The target is a cyclophilin-like domain-containing protein from Bacillota, possibly one domain of it: MKRTRSLLFITVFSLSVLLAGCSNSEQAESKPGSSASVQVEASSESQTTDSETIEEENSVMNMIVQVGGSTFTATLEENAAVNALVEMMERGPVTIQMSDYSGFEKVGPLGTSLPTSNSQTTTQAGDIVLYQGNQIVIFYGSNSWSYTRLGRIDDLTGWEEALGSGTVTVTFSLEA

The starting binder is a 112-residue nanobody: EVQLVESGGGLVQAGGSLRLSCVASGITLDDYGQAWYRQPPGNERDWVATIRGGKTYYADSVKGRFTVSRDNAKNTLYLQMNSLEPEDTATYYCWDPARAIWGQGTLVTVSS

In silico complex, binder last:
Amino acid sequence: MKRTRSLLFITVFSLSVLLAGCSNSEQAESKPGSSASVQVEASSESQTTDSETIEEENSVMNMIVQVGGSTFTATLEENAAVNALVEMMERGPVTIQMSDYSGFEKVGPLGTSLPTSNSQTTTQAGDIVLYQGNQIVIFYGSNSWSYTRLGRIDDLTGWEEALGSGTVTVTFSLEA
Amino acid sequence: EVQLVESGGGLVQAGGSLRLSCVASGITLDDYGQAWYRQPPGNERDWVATIRGGKTYYADSVKGRFTVSRDNAKNTLYLQMNSLEPEDTATYYCWDPARAIWGQGTLVTVSS
């Protein structure tokens, strides 16, 4: 129920960011080769006119995180663990039973091991990380430990409420 | 073989105390820590307490009544439970997230 109200505030914020640039930020961030006016999918308009140099922007991948009847979007990192996780999600949604662990995170087994690029990491609410190659950890608070970053929830409105207390089922999938 | 084995459960009257133990074999308990969970009859498993890097964390429902500790020389995790209430009745499990393993559980029944 409260989940629907949170979405309204997100929409308003997005519009104001576009006005901050007052110059070419309105010029379709995808550049002139991106067919500035049409809202159709970029792949049909601008045949990757800047595909060679804009890989990072065009390769920014989103992940859907469903929990507590709510749906969240996360932006994925670029690393070998994420590549492997995306391959898993290409075969179908990944559903994990996740439990509180220290009062600031939910932890659950992925069911397989992914390649790691562990480093000392200070997390924030919304961070999604890989622990020991085989555990997914999602944060509603902060911790400092050795993790591989996977991604981050884009909008935290309603995030901690949706996670709730106790064990929760979380489904990770790709955008359709 | 890697195992976690809980013990110390039993029947206790409200207001009483129990100490649970979780002995690890085949692994050494690590600095990422371990946790206690409990599963009340007919319900899901809920987090109770964590010890990580010498710090302790507790669910709100048990703060001030329960104390988690670890004896590294004995490779054993403890849960001291004081001022027990009937709502604390559950099977208690220990969990090692680094190995993704659970113990078999020990039943605690708190009678009013």

The site centres on target residues Ser99 to Glu105, with Tyr131, Gln135 and Trp145 nearby. All three binder CDRs meet target Tyr101, as does framework Trp47. Numbering is sequential along each chain and follows no antibody scheme. All structures and outcomes here are computed predictions, not measurements.

## Variant 1: T50V/A100D

Binder Thr50, in CDR2, lies against target Tyr101 and Ser102 and hydrogen-bonds to the Tyr101 backbone. Ala100, in CDR3, grazes target Gln135. The pair ranks far better and becomes the working design.

Val50 keeps the packing without the hydrogen bond, while the new aspartate reaches target Pro109. Broader CDR3 contact may help, but neither replacement is isolated.

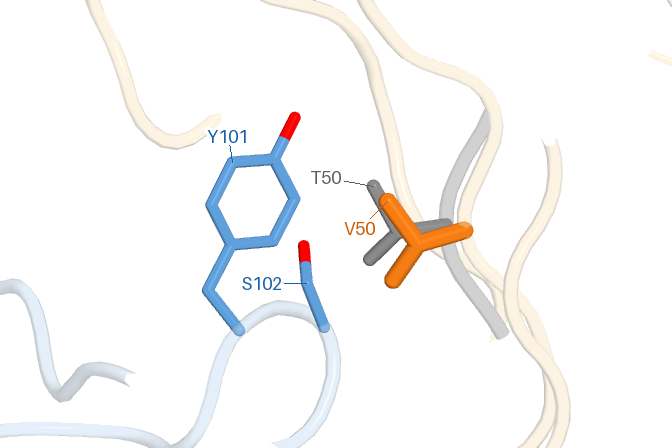
T50V beside target Tyr101 and Ser102, with the old side chain gray, the new one orange and target residues blue. In every panel, a dashed line is a polar contact in that particular model; the text follows the consensus of the predictions, so the two can differ.

## Variant 2: P97Y

In CDR3, Pro97 rests on target Tyr101 and bonds through its backbone to target Gln135. Tyrosine here ranks far worse. No reliable pose emerges, perhaps because the large ring crowds the site or the loop needs proline's rigidity.

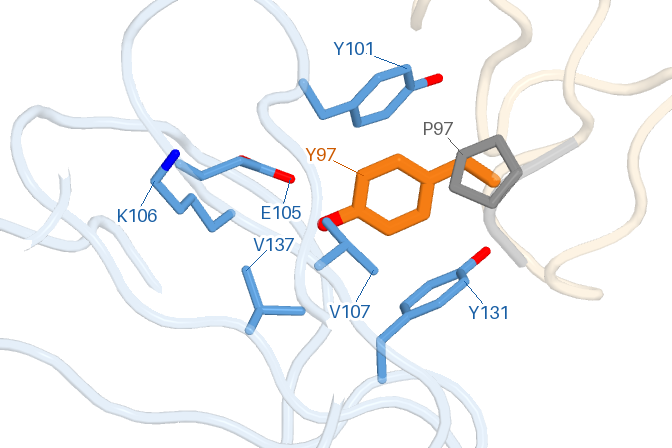
P97Y overlaid on the earlier pose, near target Tyr101, Val107 and Tyr131.

## Variant 3: Y32D

Tyr32, in CDR1, contacts the target aromatics Tyr101, Tyr131 and Trp145 and hydrogen-bonds to target Glu105. The variant ranks far worse, with no dependable placement. Aspartate probably sacrifices aromatic packing while bringing negative charge near that glutamate.

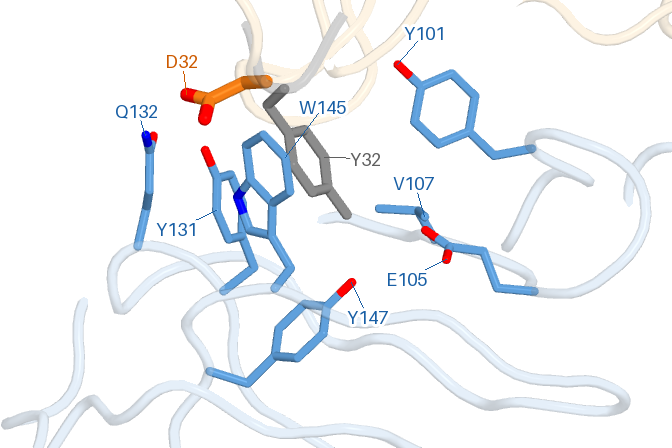
Y32D overlaid on the earlier pose, among target Tyr101, Glu105, Tyr131 and Trp145.

## Variant 4: T28D/V50T

CDR1 Thr28 makes no lasting contact, and binder Val50 touches target Tyr101 and Ser102. Together the replacements rank far worse.

Thr50 regains its bond to the Tyr101 backbone, while binder Asp46 loses one to target Gly166, and the new Asp28 stays out of contact. These changes do not clearly explain the drop.

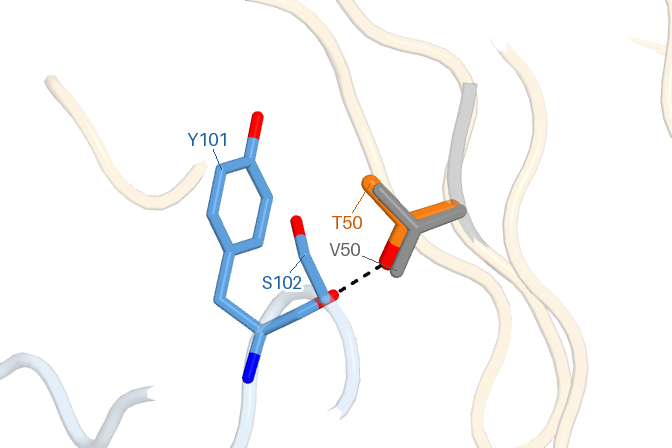
V50T beside target Tyr101 and Ser102, with the old binder overlaid on the new pose.

## Variant 5: D31Y/G33S/V50H/A98K

Binder Asp31 touches target Trp145, and the Gly33 backbone bonds to target Tyr101. Binder Val50 meets target Tyr101 and Ser102, and Ala98 meets target Tyr131. This set ranks far worse and yields no trustworthy pose. Crowding around Tyr101 is plausible, though no single replacement can be blamed.

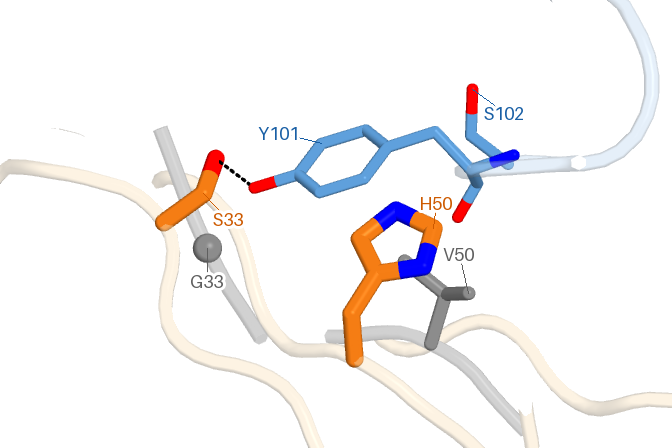
V50H and G33S near target Tyr101 and Ser102.

## Variant 6: Y57H

CDR2 Tyr57 lies against target Ser102 and Phe104. With histidine, the design ranks far worse and its placement is uncertain. The smaller, more polar ring may cover this patch too poorly to hold the current pose.

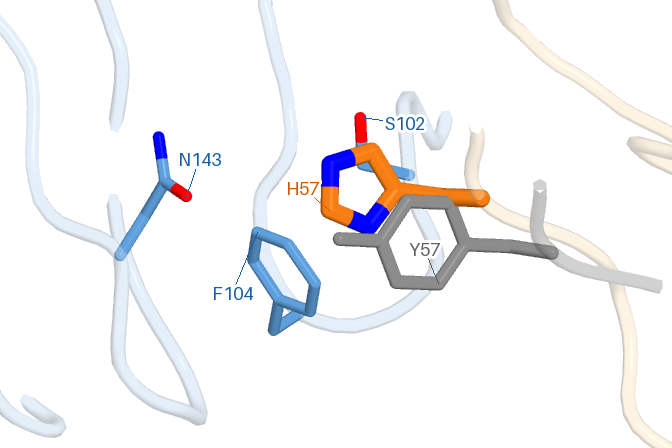
Y57H near target Ser102, Phe104 and Asn143.

## Variant 7: G33L/I51T/Y57N/D100R

Binder Gly33 bonds to target Tyr101, which Ile51 only brushes. Binder Tyr57 covers target Ser102 and Phe104, and binder Asp100 meets target Pro109. The combination ranks far worse. Without a credible pose, the effects of added bulk, a lost ring and a reversed charge cannot be separated.

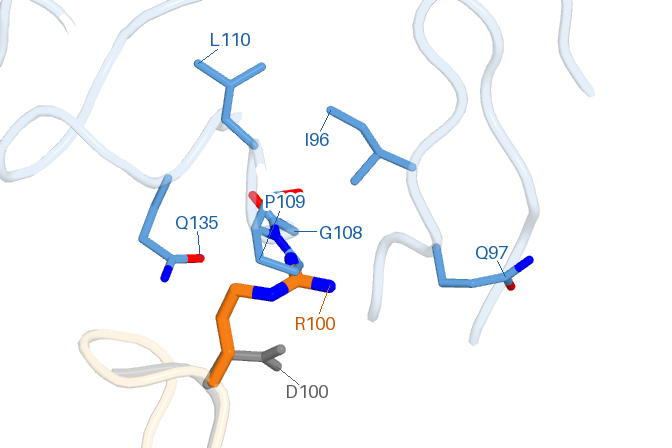
D100R overlaid on the earlier pose, near target Pro109 and Gln135.

## Variant 8: Y32D/Q34N

Both CDR1 residues bond through their backbones to target Tyr101, and Tyr32 also sits among the target aromatics. Replacing them ranks far worse.

The pose shifts: binder Asp32 bonds to target Tyr131 and Gln132, Asn34 hardly reaches target Tyr101, and binder Arg52 gains contact with target Trp145. The new contacts apparently do not repay CDR1's lost hold on Tyr101.

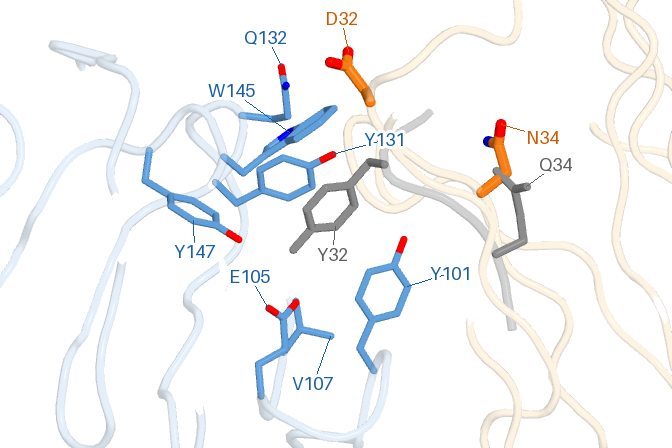
Y32D and Q34N near target Tyr101, Tyr131, Gln132 and Trp145.

## Variant 9: Y32D/Q34N/Y57H/R99G

Binder Tyr32 and Gln34 engage target Tyr101, Tyr57 covers target Ser102 and Phe104, and CDR3 Arg99 skims target Gln135. This variant ranks far better and is the new working design.

Again the pose shifts. The Asp32 backbone bonds to target Tyr131, Asn34 leaves the interface, His57 keeps the tyrosine's partners, and Gly99 grazes target Asn134. Binder Arg52 now bonds to target Tyr131 and leans on target Trp145, partly taking over from Tyr32.

Only Y57H/R99G separates this from variant 8, yet Y57H alone ranks far worse. The replacements therefore seem to depend on one another, perhaps with glycine letting CDR3 adapt to the shifted pose.

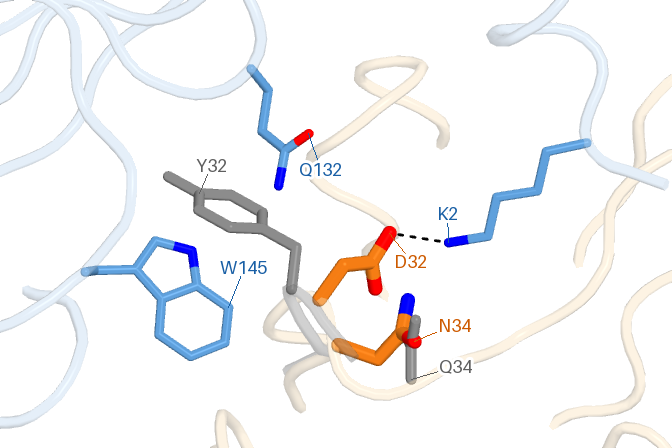
Y32D and Q34N with target Lys2, Gln132 and Trp145, the old binder overlaid on the new pose.

## Variant 10: I27V/D32S

CDR1 Ile27 has no stable partner, while Asp32 bonds through its backbone to target Tyr131. The ranking is essentially unchanged, so the working design stays. Ser32 keeps that bond and Val27 remains free, suggesting that this pose does not need a charge at binder position 32.

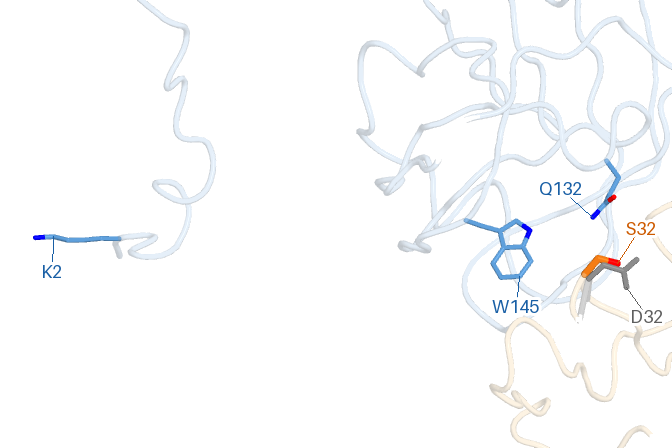
D32S near target Lys2, Gln132 and Trp145.

## Variant 11: I27Y/G53I

Binder Ile27 is off the interface, and CDR2 Gly53 just reaches target Trp145. The result ranks far worse.

Neither new side chain gains contact. Binder Lys55 finds new hydrogen bonds, but CDR1 loses backbone bonds to target Tyr131 and Tyr101, and binder Arg52 no longer rests on Tyr101. The added bulk may disturb the loops indirectly.

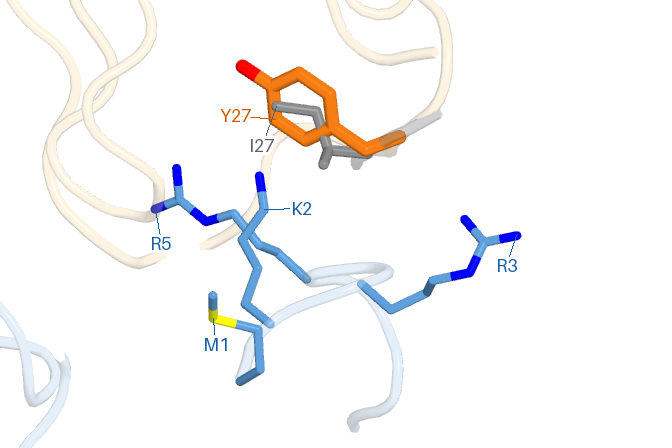
I27Y near target Met1, Lys2, Arg3 and Arg5.

## Variant 12: D100E

In the working design, binder Asp100 hydrogen-bonds to target Gln135. Lengthening it by one methylene ranks far worse. Glutamate only brushes target Pro109, Asn134 and Gln135, and the bond is gone. Since the charge is the same, reach and geometry probably matter here.

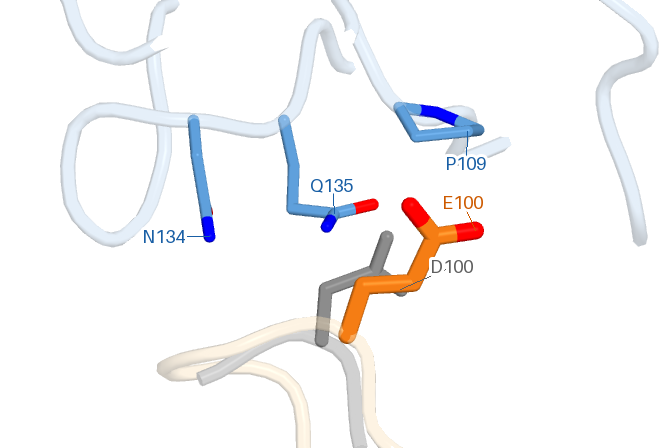
D100E near target Pro109, Asn134 and Gln135.

## Variant 13: G26Y

Gly26, in CDR1, has no regular contact with the target. Tyrosine ranks about the same and is not kept. It too finds no partner, which likely explains why its size is tolerated.

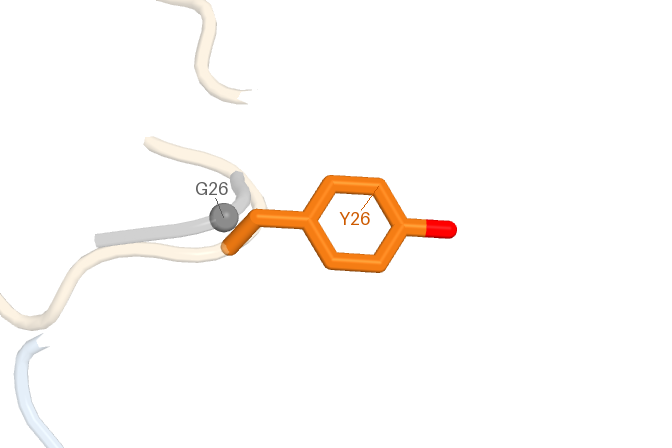
G26Y, with no target residue close enough to draw.

## Variant 14: T28H/L29M/P97R/D100A

Binder Thr28 and Leu29 lie outside the interface, Pro97 rests against target Tyr131, and binder Asp100 bonds to target Gln135. The four replacements rank far worse, leaving no convincing pose. The CDR3 changes are the likelier cause because they alter contacting residues, but neither is isolated.

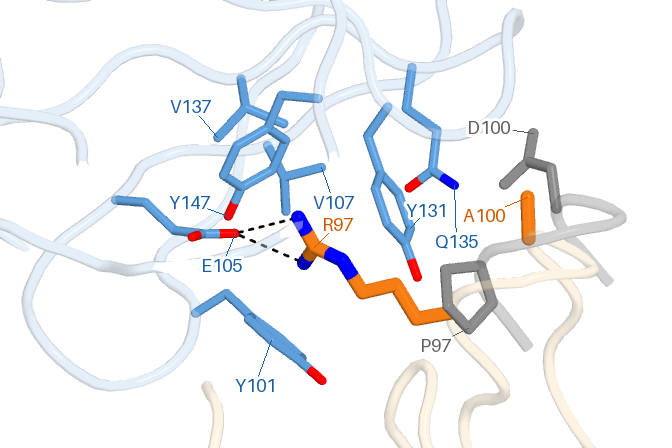
P97R and D100A near target Tyr101, Tyr131 and Gln135.

## Variant 15: V50T

Binder Val50 sits against target Tyr101 and Ser102. Threonine ranks better and enters the working design.

Its hydroxyl bonds to the Tyr101 backbone while the side chain still packs there, and binder Trp47 gains a bond to the same backbone. Threonine probably suits the spot by adding a polar group to a valine-like shape. The contrast with variant 4 could reflect either T28D or the earlier pose.

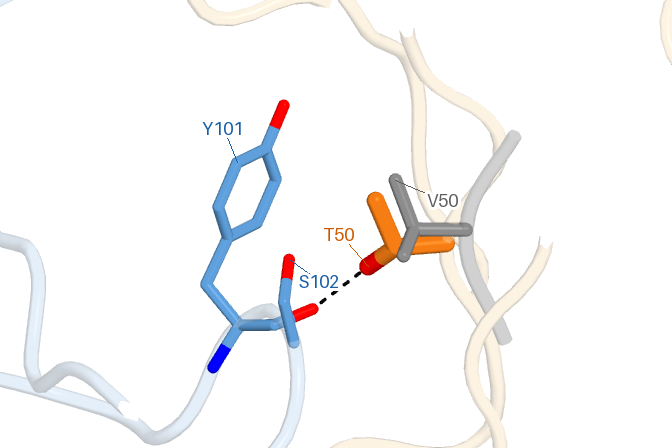
V50T beside target Tyr101 and Ser102.

## Variant 16: G99S

Binder Gly99 lightly touches target Asn134. Serine leaves the ranking about level and is not carried forward. It makes the same glancing contact, so glycine itself seems unnecessary when another small residue is available.

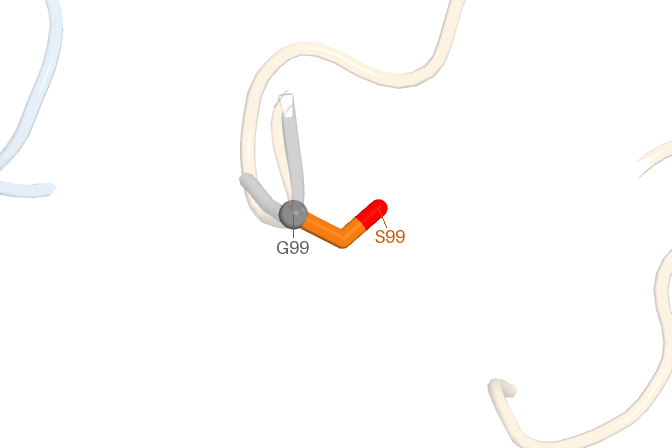
G99S, with the old binder overlaid on the new pose and no target residue close enough to draw.

## Variant 17: T50S

Binder Thr50 both packs against target Tyr101 and bonds to its backbone. Removing its methyl group ranks far worse.

Ser50 still touches Tyr101 but loses the bond, and CDR3 loses backbone bonds to target Gln132, Asn134 and Gln135. The branch shared by threonine and valine probably fills space here, and in threonine it may also orient the hydroxyl.

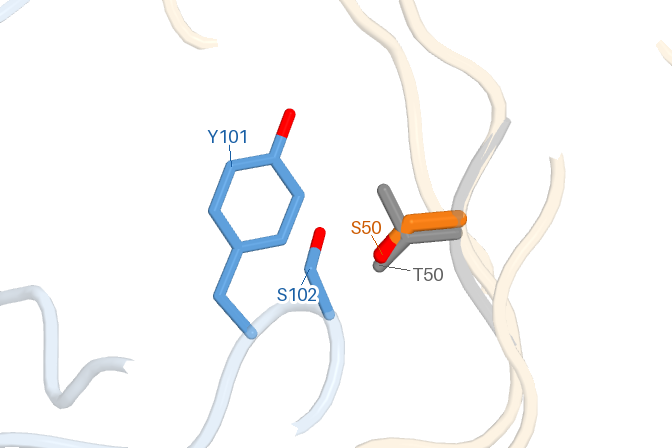
T50S beside target Tyr101 and Ser102.

## What the predictions favor

The best design is variant 15, which carries Y32D/Q34N/Y57H/R99G/A100D and ranks far better than the start: EVQLVESGGGLVQAGGSLRLSCVASGITLDDDGNAWYRQPPGNERDWVATIRGGKTHYADSVKGRFTVSRDNAKNTLYLQMNSLEPEDTATYYCWDPAGDIWGQGTLVTVSS

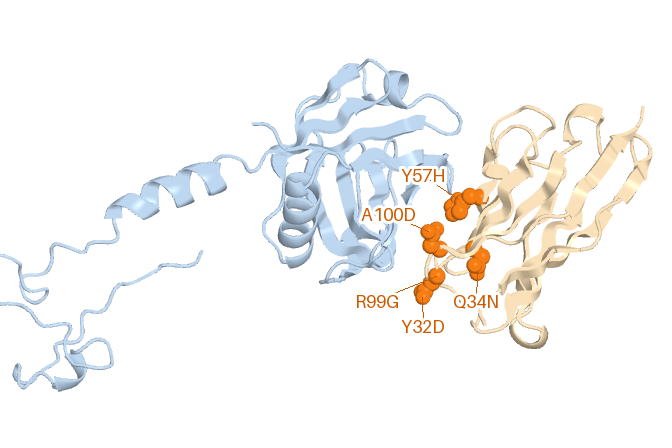
The final complex, with the target pale blue, the binder pale orange and side chains that differ from the start as orange spheres.

The predictions favor a binder that surrounds target Tyr101, here using its own Ala35, Trp47, Thr50, Arg52, Trp95 and Pro97. Arg52 also forms a salt bridge with target Glu105 and contacts target Tyr131 and Trp145, although neither it nor the two binder tryptophans is ever replaced.

Binder position 50 prefers a small branched side chain, with threonine best in the final pose. CDR3 does well with proline at 97, a small residue at 99 and the short aspartate at 100, while its backbone bonds to target Gln132, Asn134 and Gln135. A ring at binder position 57 covers target Ser102 and Phe104. Histidine there and a small polar residue at 32 are favored only within the combination that shifts the pose.

The changes to avoid in the binder are serine at 50, glutamate at 100, large residues at 97, and bulk added at 27 and 53 together. Replacements that succeed as a group should be carried forward as a group, since the same changes made separately can rank far worse.